# Side-chain replacements in an antibody Fv against a globin

Our target is a globin from Betaproteobacteria.

Target sequence: MSNIAQRLGREVIDTVSRQFYAQIRVHPRLAPIFAVVHDWPQHEAHISHFWWTVLGGDAYLDNQYNVARKHLDIGVTPALVDEWLALFEPVVRQHVVSPDADEWLRKARMIGQSIALMNTPLD

Starting Fv, numbered sequentially along each chain: VH: QVQLVQSGAEVKKPGASVKVSCKASGYTDDFSVMHWVRQAPGQGLEWMGRILILNGKTKYAPRLQDRVTMTRDTSTSTVYMELSSLRSEDTAVYYCARLELYRQEYMYWGQGTTVTVSS VL: DVVMTQSPLSLPVTLGQPASISCKSSQSLVDKRGLTFLNWFQQRPGQSPRRLIYEVSRRSSGVPDRFSGSGSGTDFTLKISRVEAEDVGVYYCMQDLQLPVTFGQGTRLEIK

Structure prediction before any mutation:
Amino acid sequence: MSNIAQRLGREVIDTVSRQFYAQIRVHPRLAPIFAVVHDWPQHEAHISHFWWTVLGGDAYLDNQYNVARKHLDIGVTPALVDEWLALFEPVVRQHVVSPDADEWLRKARMIGQSIALMNTPLD
Amino acid sequence: QVQLVQSGAEVKKPGASVKVSCKASGYTDDFSVMHWVRQAPGQGLEWMGRILILNGKTKYAPRLQDRVTMTRDTSTSTVYMELSSLRSEDTAVYYCARLELYRQEYMYWGQGTTVTVSS
Amino acid sequence: DVVMTQSPLSLPVTLGQPASISCKSSQSLVDKRGLTFLNWFQQRPGQSPRRLIYEVSRRSSGVPDRFSGSGSGTDFTLKISRVEAEDVGVYYCMQDLQLPVTFGQGTRLEIK
């Protein structure tokens, strides 16, 4: 019927993105991966749009943020994905109730695992 | 909305090769997998292999590994499947199928390409 | 190879009545992270297959909610709550946990 993006709205997704990246910036193993980010509000806006479309919403930005392509060849591992999700999960659950929170986190895990497999030197 | 359009029907002699194309149009995303599946007349479905669109890496069914090659051309959004050393048992309808990895509820199928191998 | 066994192979049903198709795998379809790699496909006469269900019970986009999937481990079921004329065709289960990807032999659903 309605999708998760429509049920949550852009403000909730923006809040999750902003709070999550606030934690990323101080994380000892994840912060260095994002050292190239110079404009955090812009990055967070792109990530919010990414999640909006993943959760079923119609695109509202013209640019194509491709998470998998951005991480090509930087060696994302399954362990790093697990650390990323460990930070992401509490933020999502703080703002989103089940079952939508569970589904958002399942999608995030599947996307992260697919990125890690594609970045493995041996396929 | 993604559409997959495959190349037209082929009639081949045993020992020849066939190359089937599958072109994606509409909303597309390179974080996706293209599978190839074939169906002999009156039979079920047989998986042939898949290619990852993002990096071109392939996995093939062991029964076909010596004879099948899958490639992609990202500039034209086209995937190719080539099957060599054709036999009468390769007579089938060949399908491409595309799985979106960001939004896995979306999977698209081509219309099928009939390949007939006869002497 | 993981063998996928469907029953029944032929399923005549009356319009408006439920239908149920069983699929058994020769090995567990659960990966080390607890995900289950079982899918259901429909092929209408003269058409390409389309996926109905992935991850046991998740409907693909555009699939009516009269289709549902259930099961665990090695035992899975596709149900159609109220069969419509457009549901005529062959139904396949498929596993994509281990290579090669394998399909069941198919179940032909017909209106009697």
């Amino acid at each position: 019927m309605s999708n998760i993006a429509q049920r949550l709205g852009r403000e909730v997704i923006d809040t999750v993105s902003r709070q999550f990246y606030a934690q990323i910036r101080v994380h000892p193993r994840l912060a260095p991966i994002f050292a190239v980010v110079h404009d955090w509000p812009q990055h967070e806006a792109h990530i919010s749009h990414f999640w909006w479309t993943v959760l079923g919403g119609d695109a509202y930005l013209d640019n194509q943020y491709n998470v998998a392509r951005k991480h090509l060849d930087i060696g994302v591992t399954p362990a790093l994905v697990d650390e990323w999700l460990a930070l992401f999960e509490p933020v999502v659950r703080q703002h989103v109730v089940s079952p939508d929170a569970d589904e958002w986190l399942r999608k995030a895990r599947m996307i992260g695992q697919s990125i890690a497999l594609m970045n493995t030197p041996l396929d | 909305q993604v559409q997959l359009v495959q190349s037209g029907a082929e009639v081949k002699k045993p020992g020849a090769s066939v190359k089937v194309s599958c072109k994606a149009s509409g909303y597309t995303d390179d974080f996706s997998v293209m599978h190839w599946v074939r169906q002999a007349p009156g039979q079920g479905l047989e998986w042939m292999g898949r290619i990852l669109i993002l990096n071109g890496k392939t996995k093939y069914a062991p029964r076909l590994q010596d004879r099948v090659t899958m490639t992609r051309d990202t500039s034209t959004s086209t995937v190719y499947m080539e099957l060599s050393s054709l036999r009468s048992e390769d007579t089938a309808v060949y399908y491409c199928a595309r799985l979106e990895l960001y939004r896995q509820e979306y999977m698209y199928w081509g219309q099928g390409t009939t390949v007939t191998v006869s002497s | 190879d993981v063998v996928m066994t469907q029953s029944p192979l032929s399923l005549p049903v009356t319009l408006g009545q439920p239908a149920s198709i069983s699929c058994k795998s020769s090995q567990s379809l659960v990966d080390k992270r607890g995900l289950t790699f079982l899918n259901w496909f429909q092929q209408r006469p003269g058409q390409s297959p389309r996926r109905l269900i992935y991850e046991v019970s998740r409907r693909s986009s555009g699939v009516p909610d009269r289709f549902s999937g259930s099961g665990s481990g090695t035992d899975f079921t596709l149900k159609i709550s109220r069969v419509e004329a457009e549901d005529v065709g062959v139904y396949y289960c498929m596993q994509d946990l281990q290579l090669p990807v394998t399909f069941g032999q198919g179940t032909r659903l017909e209106i009697k």

Every structure here, and every gain, loss or tie, is a computational estimate rather than a measurement.

## 1. Heavy-chain F31T

We begin in CDR-H1, replacing Phe31 with threonine. The ring rests against the target's Ala68, Ile111, Ser114, Ile115 and Met118.

In silico, affinity declines relative to the starting design, which remains our template, the best design so far. The variant cannot be placed reliably, so its contacts are unknown. Presumably threonine is too small and polar for this largely hydrophobic patch.

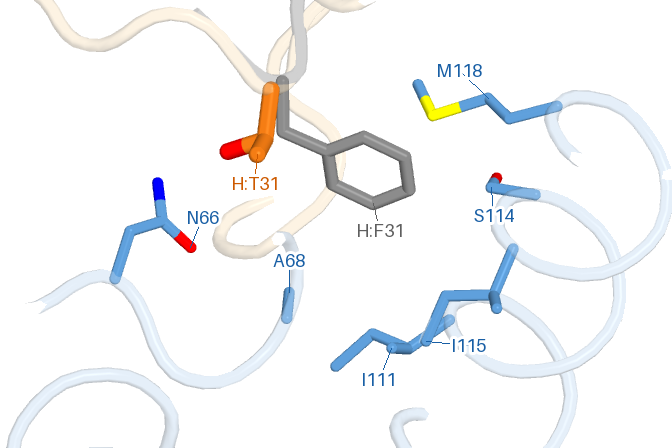
Heavy-chain F31T, with the old side chain gray, the new one orange, and target residues including Ala68, Ile115 and Met118 blue. Dashes in these pictures mark polar contacts in a single prediction; the text counts only contacts that most of the models share.

## 2. Light-chain R33Y

In CDR-L1, Arg33 lies against the target's Gln113. Suppose it becomes tyrosine.

The binder carrying R33Y is predicted to outperform the template, and takes its place. Tyr33 hydrogen-bonds to target Asp82 and meets Leu85 and Arg109. Light-chain Lys32 gains a salt bridge to Asp82, although heavy-chain Glu105 loses one to target Lys107. A neutral ring probably suits a site combining a leucine with charges of both signs.

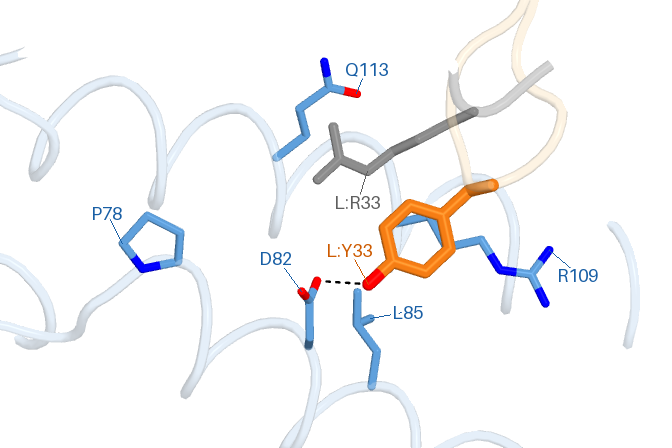
Light-chain R33Y with target Asp82, Leu85, Arg109 and Gln113.

## 3. Heavy-chain R103L

Next, leucine replaces Arg103 of CDR-H3, which only grazes the target's Thr53.

Predicted binding surpasses the template's, so we carry R103L forward alongside R33Y. Leu103 settles against target Lys107, Met110 and Ile111, and heavy-chain Leu101 gains contacts with target Ser114 and Leu117. Heavy-chain Asp30 gives up its bonds to target Asn66 and Arg69. The added nonpolar packing apparently outweighs that loss.

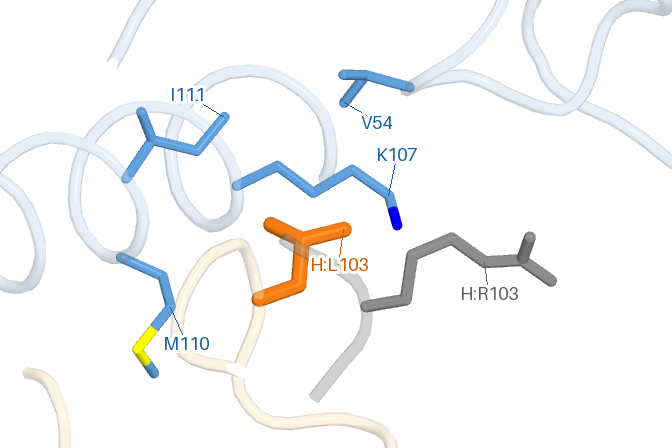
Heavy-chain R103L, the old binder overlaid on the new pose, with target Val54, Lys107, Met110 and Ile111.

## 4. Light-chain Y33R

What happens if arginine now returns to position 33? The tyrosine there touches target Asp82, Leu85 and Arg109.

Computed affinity falls far below the template's, and tyrosine stays. Arg33 forms a salt bridge with Asp82, but loses Leu85 and brings its positive charge close to Arg109. Repulsion and poorer packing likely cost more than the bridge provides.

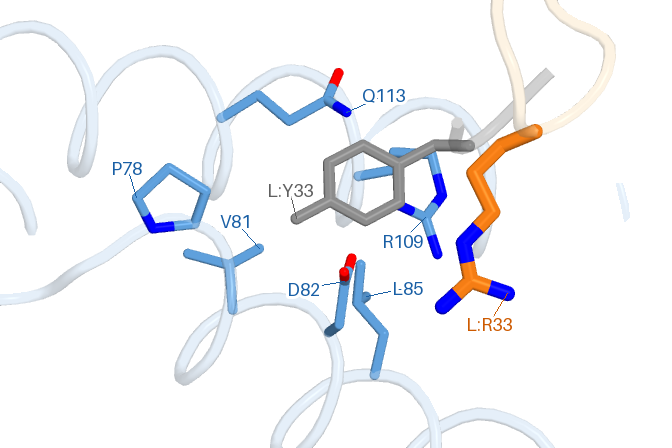
Light-chain Y33R with target Asp82, Leu85 and Arg109.

## 5. Heavy-chain L54D

We move to CDR-H2, where aspartate replaces Leu54, a neighbor of the target's Leu72 and Met118.

With L54D, the binder is expected to underperform the template by a wide margin. Asp54 pairs with target Arg69 but sits near the like charge of Asp73. The leucine's contacts disappear, as does heavy-chain Leu101's hold on target Ser114 and Leu117. Again, a salt bridge seems a poor trade for hydrophobic packing when a like charge lies nearby.

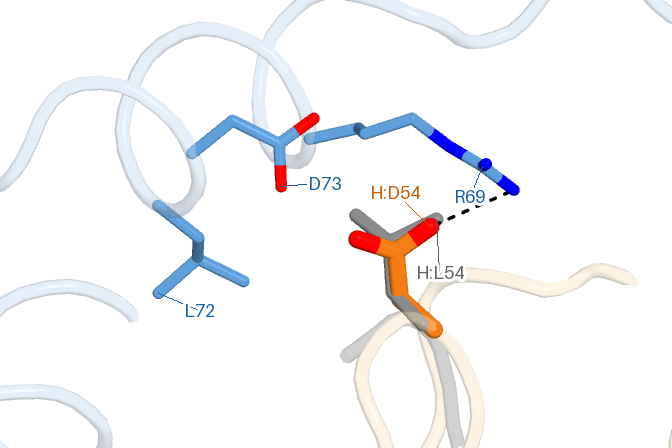
Heavy-chain L54D, the old binder overlaid on the new pose, with target Arg69, Leu72 and Asp73.

## 6. Light-chain F37T

Back in CDR-L1, Phe37 leans on the target's Gln113. This trial makes it threonine.

Modelled binding trails that of the template. Thr37 makes no lasting contact, and heavy-chain Lys57 and Lys59 lose their packing against target Leu122 and Asp123. Threonine is probably too short to span the gap.

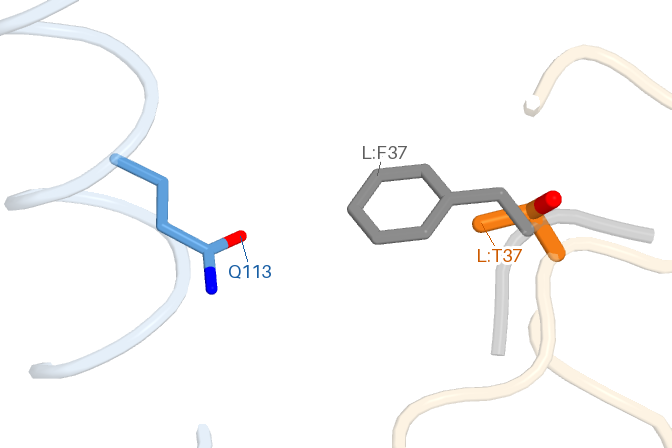
Light-chain F37T with target Gln113.

## 7. Light-chain L35V

In the same loop, Leu35 touches the target's Arg109 and Met110. The replacement is valine.

In silico, affinity drops relative to the template. Val35 has no stable contact with the target, and light-chain Phe37 slips off target Gln113. Valine is also hydrophobic but one carbon shorter, which suggests that reach matters here.

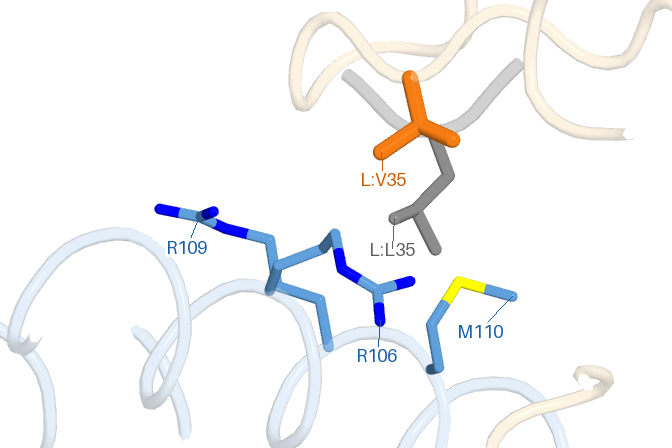
Light-chain L35V with target Arg106, Arg109 and Met110.

## 8. Light-chain F37L

We return to Phe37 and its contact with target Gln113, this time with leucine.

The binder carrying F37L is predicted to underperform the template. Leu37 only brushes Gln113. Taken with the threonine result, this suggests that hydrophobicity alone is insufficient, and that the ring's length and flat face matter.

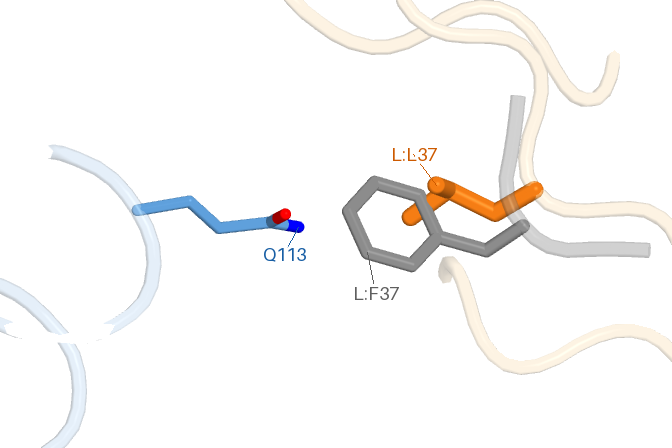
Light-chain F37L with target Gln113.

## 9. Light-chain L35F

Now Leu35, still against target Arg109 and Met110, becomes phenylalanine.

Computed binding falls short of the template's. Phe35 keeps both partners and adds target Arg106 and Gln113, but light-chain Phe37 loses Gln113 and light-chain Glu55 loses Met110. The ring may be crowding out its neighbors, so leucine, between valine and phenylalanine in size, appears the best fit of the three.

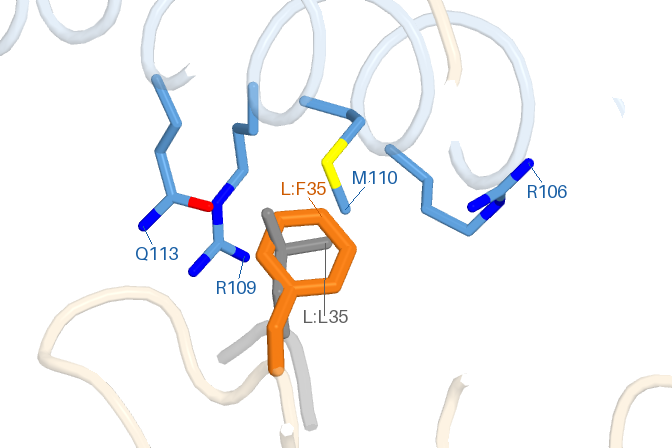
Light-chain L35F with target Arg106, Arg109, Met110 and Gln113.

## 10. Heavy-chain D30I

In the template, Asp30 of CDR-H1 makes only glancing contact with target Arg69 and Met118. Here it becomes isoleucine.

In silico, affinity declines from the template's. Ile30 skims the same residues just as lightly, while heavy-chain Leu101 gains target Met118 and light-chain Glu55 loses target Met110. These contacts do not explain the result.

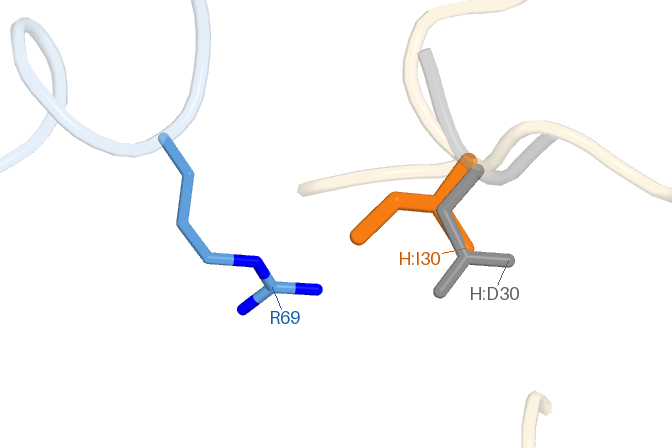
Heavy-chain D30I with target Arg69.

## 11. Heavy-chain N55F

Asn55 in CDR-H2 hydrogen-bonds to the backbone of target Met118. Consider phenylalanine in its place.

With N55F, the binder is expected to bind less well than the template. Phe55 lies against target Arg69 and Leu72, while heavy-chain Leu54 loses Leu72. The ring cannot make asparagine's hydrogen bond, and seems partly to take over surface that was already covered.

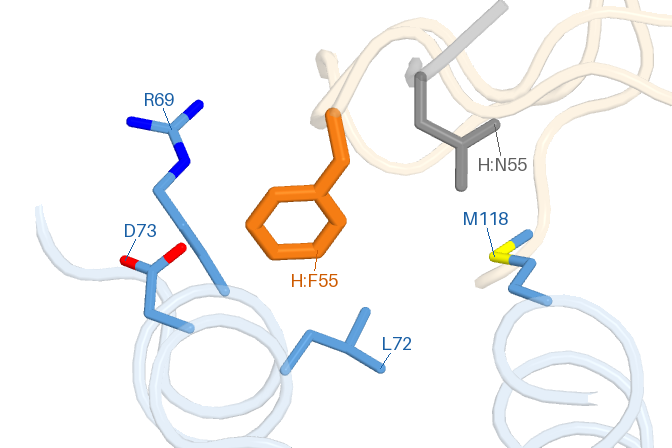
Heavy-chain N55F with target Arg69, Leu72, Asp73 and Met118.

## 12. Light-chain Y33H

Histidine now replaces Tyr33, which hydrogen-bonds to target Asp82 and rests against it, Leu85 and Arg109.

Predicted binding resembles that of the template, which keeps its tyrosine. His33 reproduces both the hydrogen bond and the packing. That supports the idea that this site favors a largely uncharged ring able to donate a hydrogen bond.

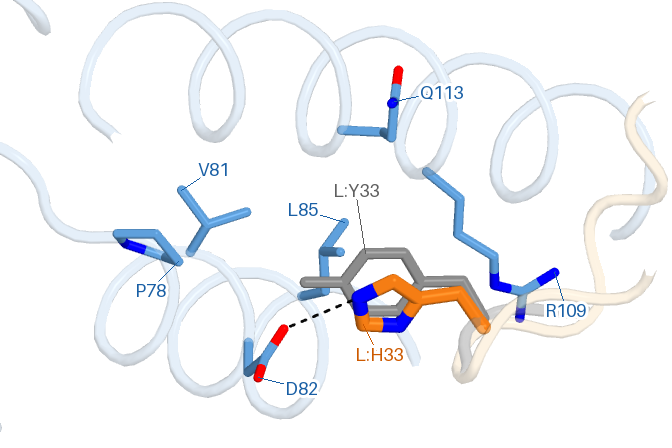
Light-chain Y33H with target Asp82, Leu85 and Arg109.

## 13. Light-chain R58W

In CDR-L2, Arg58 forms a salt bridge with target Glu103 and lies against the similarly charged Arg106. The replacement is tryptophan.

Computed affinity declines relative to the template. Trp58 hydrogen-bonds to Glu103 and spreads over it and target Arg106, Lys107 and Met110. The lost salt bridge may be worth more than the broader contact and the relief from repulsion.

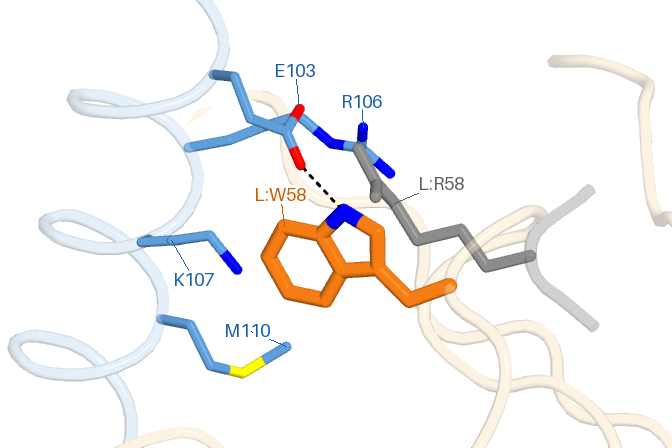
Light-chain R58W with target Glu103, Arg106, Lys107 and Met110.

## 14. Light-chain D31N

Asp31 of CDR-L1 scarcely reaches the target's Gln113. This trial makes it asparagine.

The binder carrying D31N is predicted to outperform the template, and we keep the replacement. Asn31 hydrogen-bonds to Gln113, perhaps because an amide can donate as well as accept. Heavy-chain Leu103 loses target Met110, as it does in several weaker variants, so that contact seems not to decide the outcome.

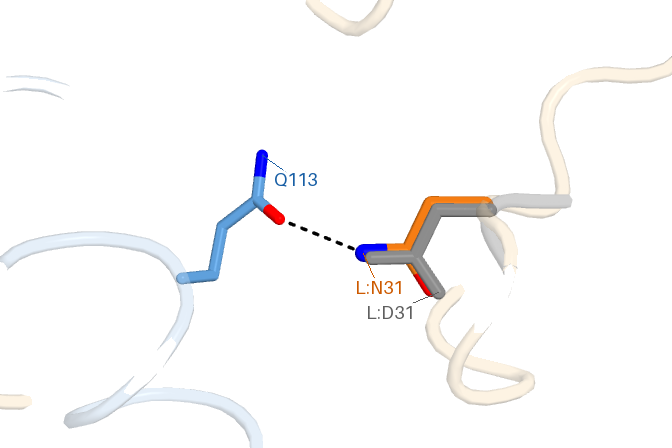
Light-chain D31N with target Gln113.

## What this target wants

The best design overall combines heavy-chain R103L with light-chain R33Y and D31N, and its predicted binding is far better than that of the starting Fv.

Its sequence: VH: QVQLVQSGAEVKKPGASVKVSCKASGYTDDFSVMHWVRQAPGQGLEWMGRILILNGKTKYAPRLQDRVTMTRDTSTSTVYMELSSLRSEDTAVYYCARLELYLQEYMYWGQGTTVTVSS VL: DVVMTQSPLSLPVTLGQPASISCKSSQSLVNKYGLTFLNWFQQRPGQSPRRLIYEVSRRSSGVPDRFSGSGSGTDFTLKISRVEAEDVGVYYCMQDLQLPVTFGQGTRLEIK

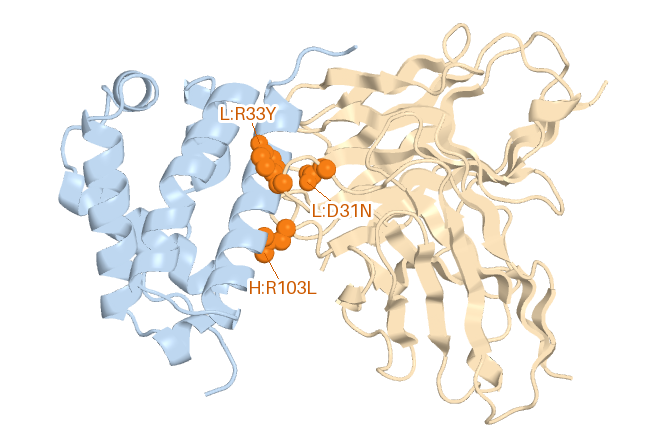
The final complex, with the target pale blue, the binder pale orange and the side chains that differ from the start as orange spheres.

On the heavy chain, the predictions favor sizeable hydrophobic side chains against the target's helices: Phe31 and Leu54 around target Leu72 and Met118, and Leu103 against target Lys107 and Ile111. They also favor Asn55 with its hydrogen bond to the target's backbone and, for unclear reasons, aspartate over isoleucine at position 30.

On the light chain, they favor a hydrogen-bonding ring, tyrosine or histidine, at position 33, and a mid-sized leucine at 35. The amide of Asn31 and the ring of Phe37 suit target Gln113, while Arg58 supplies a positive charge for target Glu103.

The predictions warn against shortening side chains that already pack, and against trading that packing for a salt bridge beside a like charge. They also disfavor large rings that gain contacts at the expense of a neighbor, a hydrogen bond or an existing salt bridge.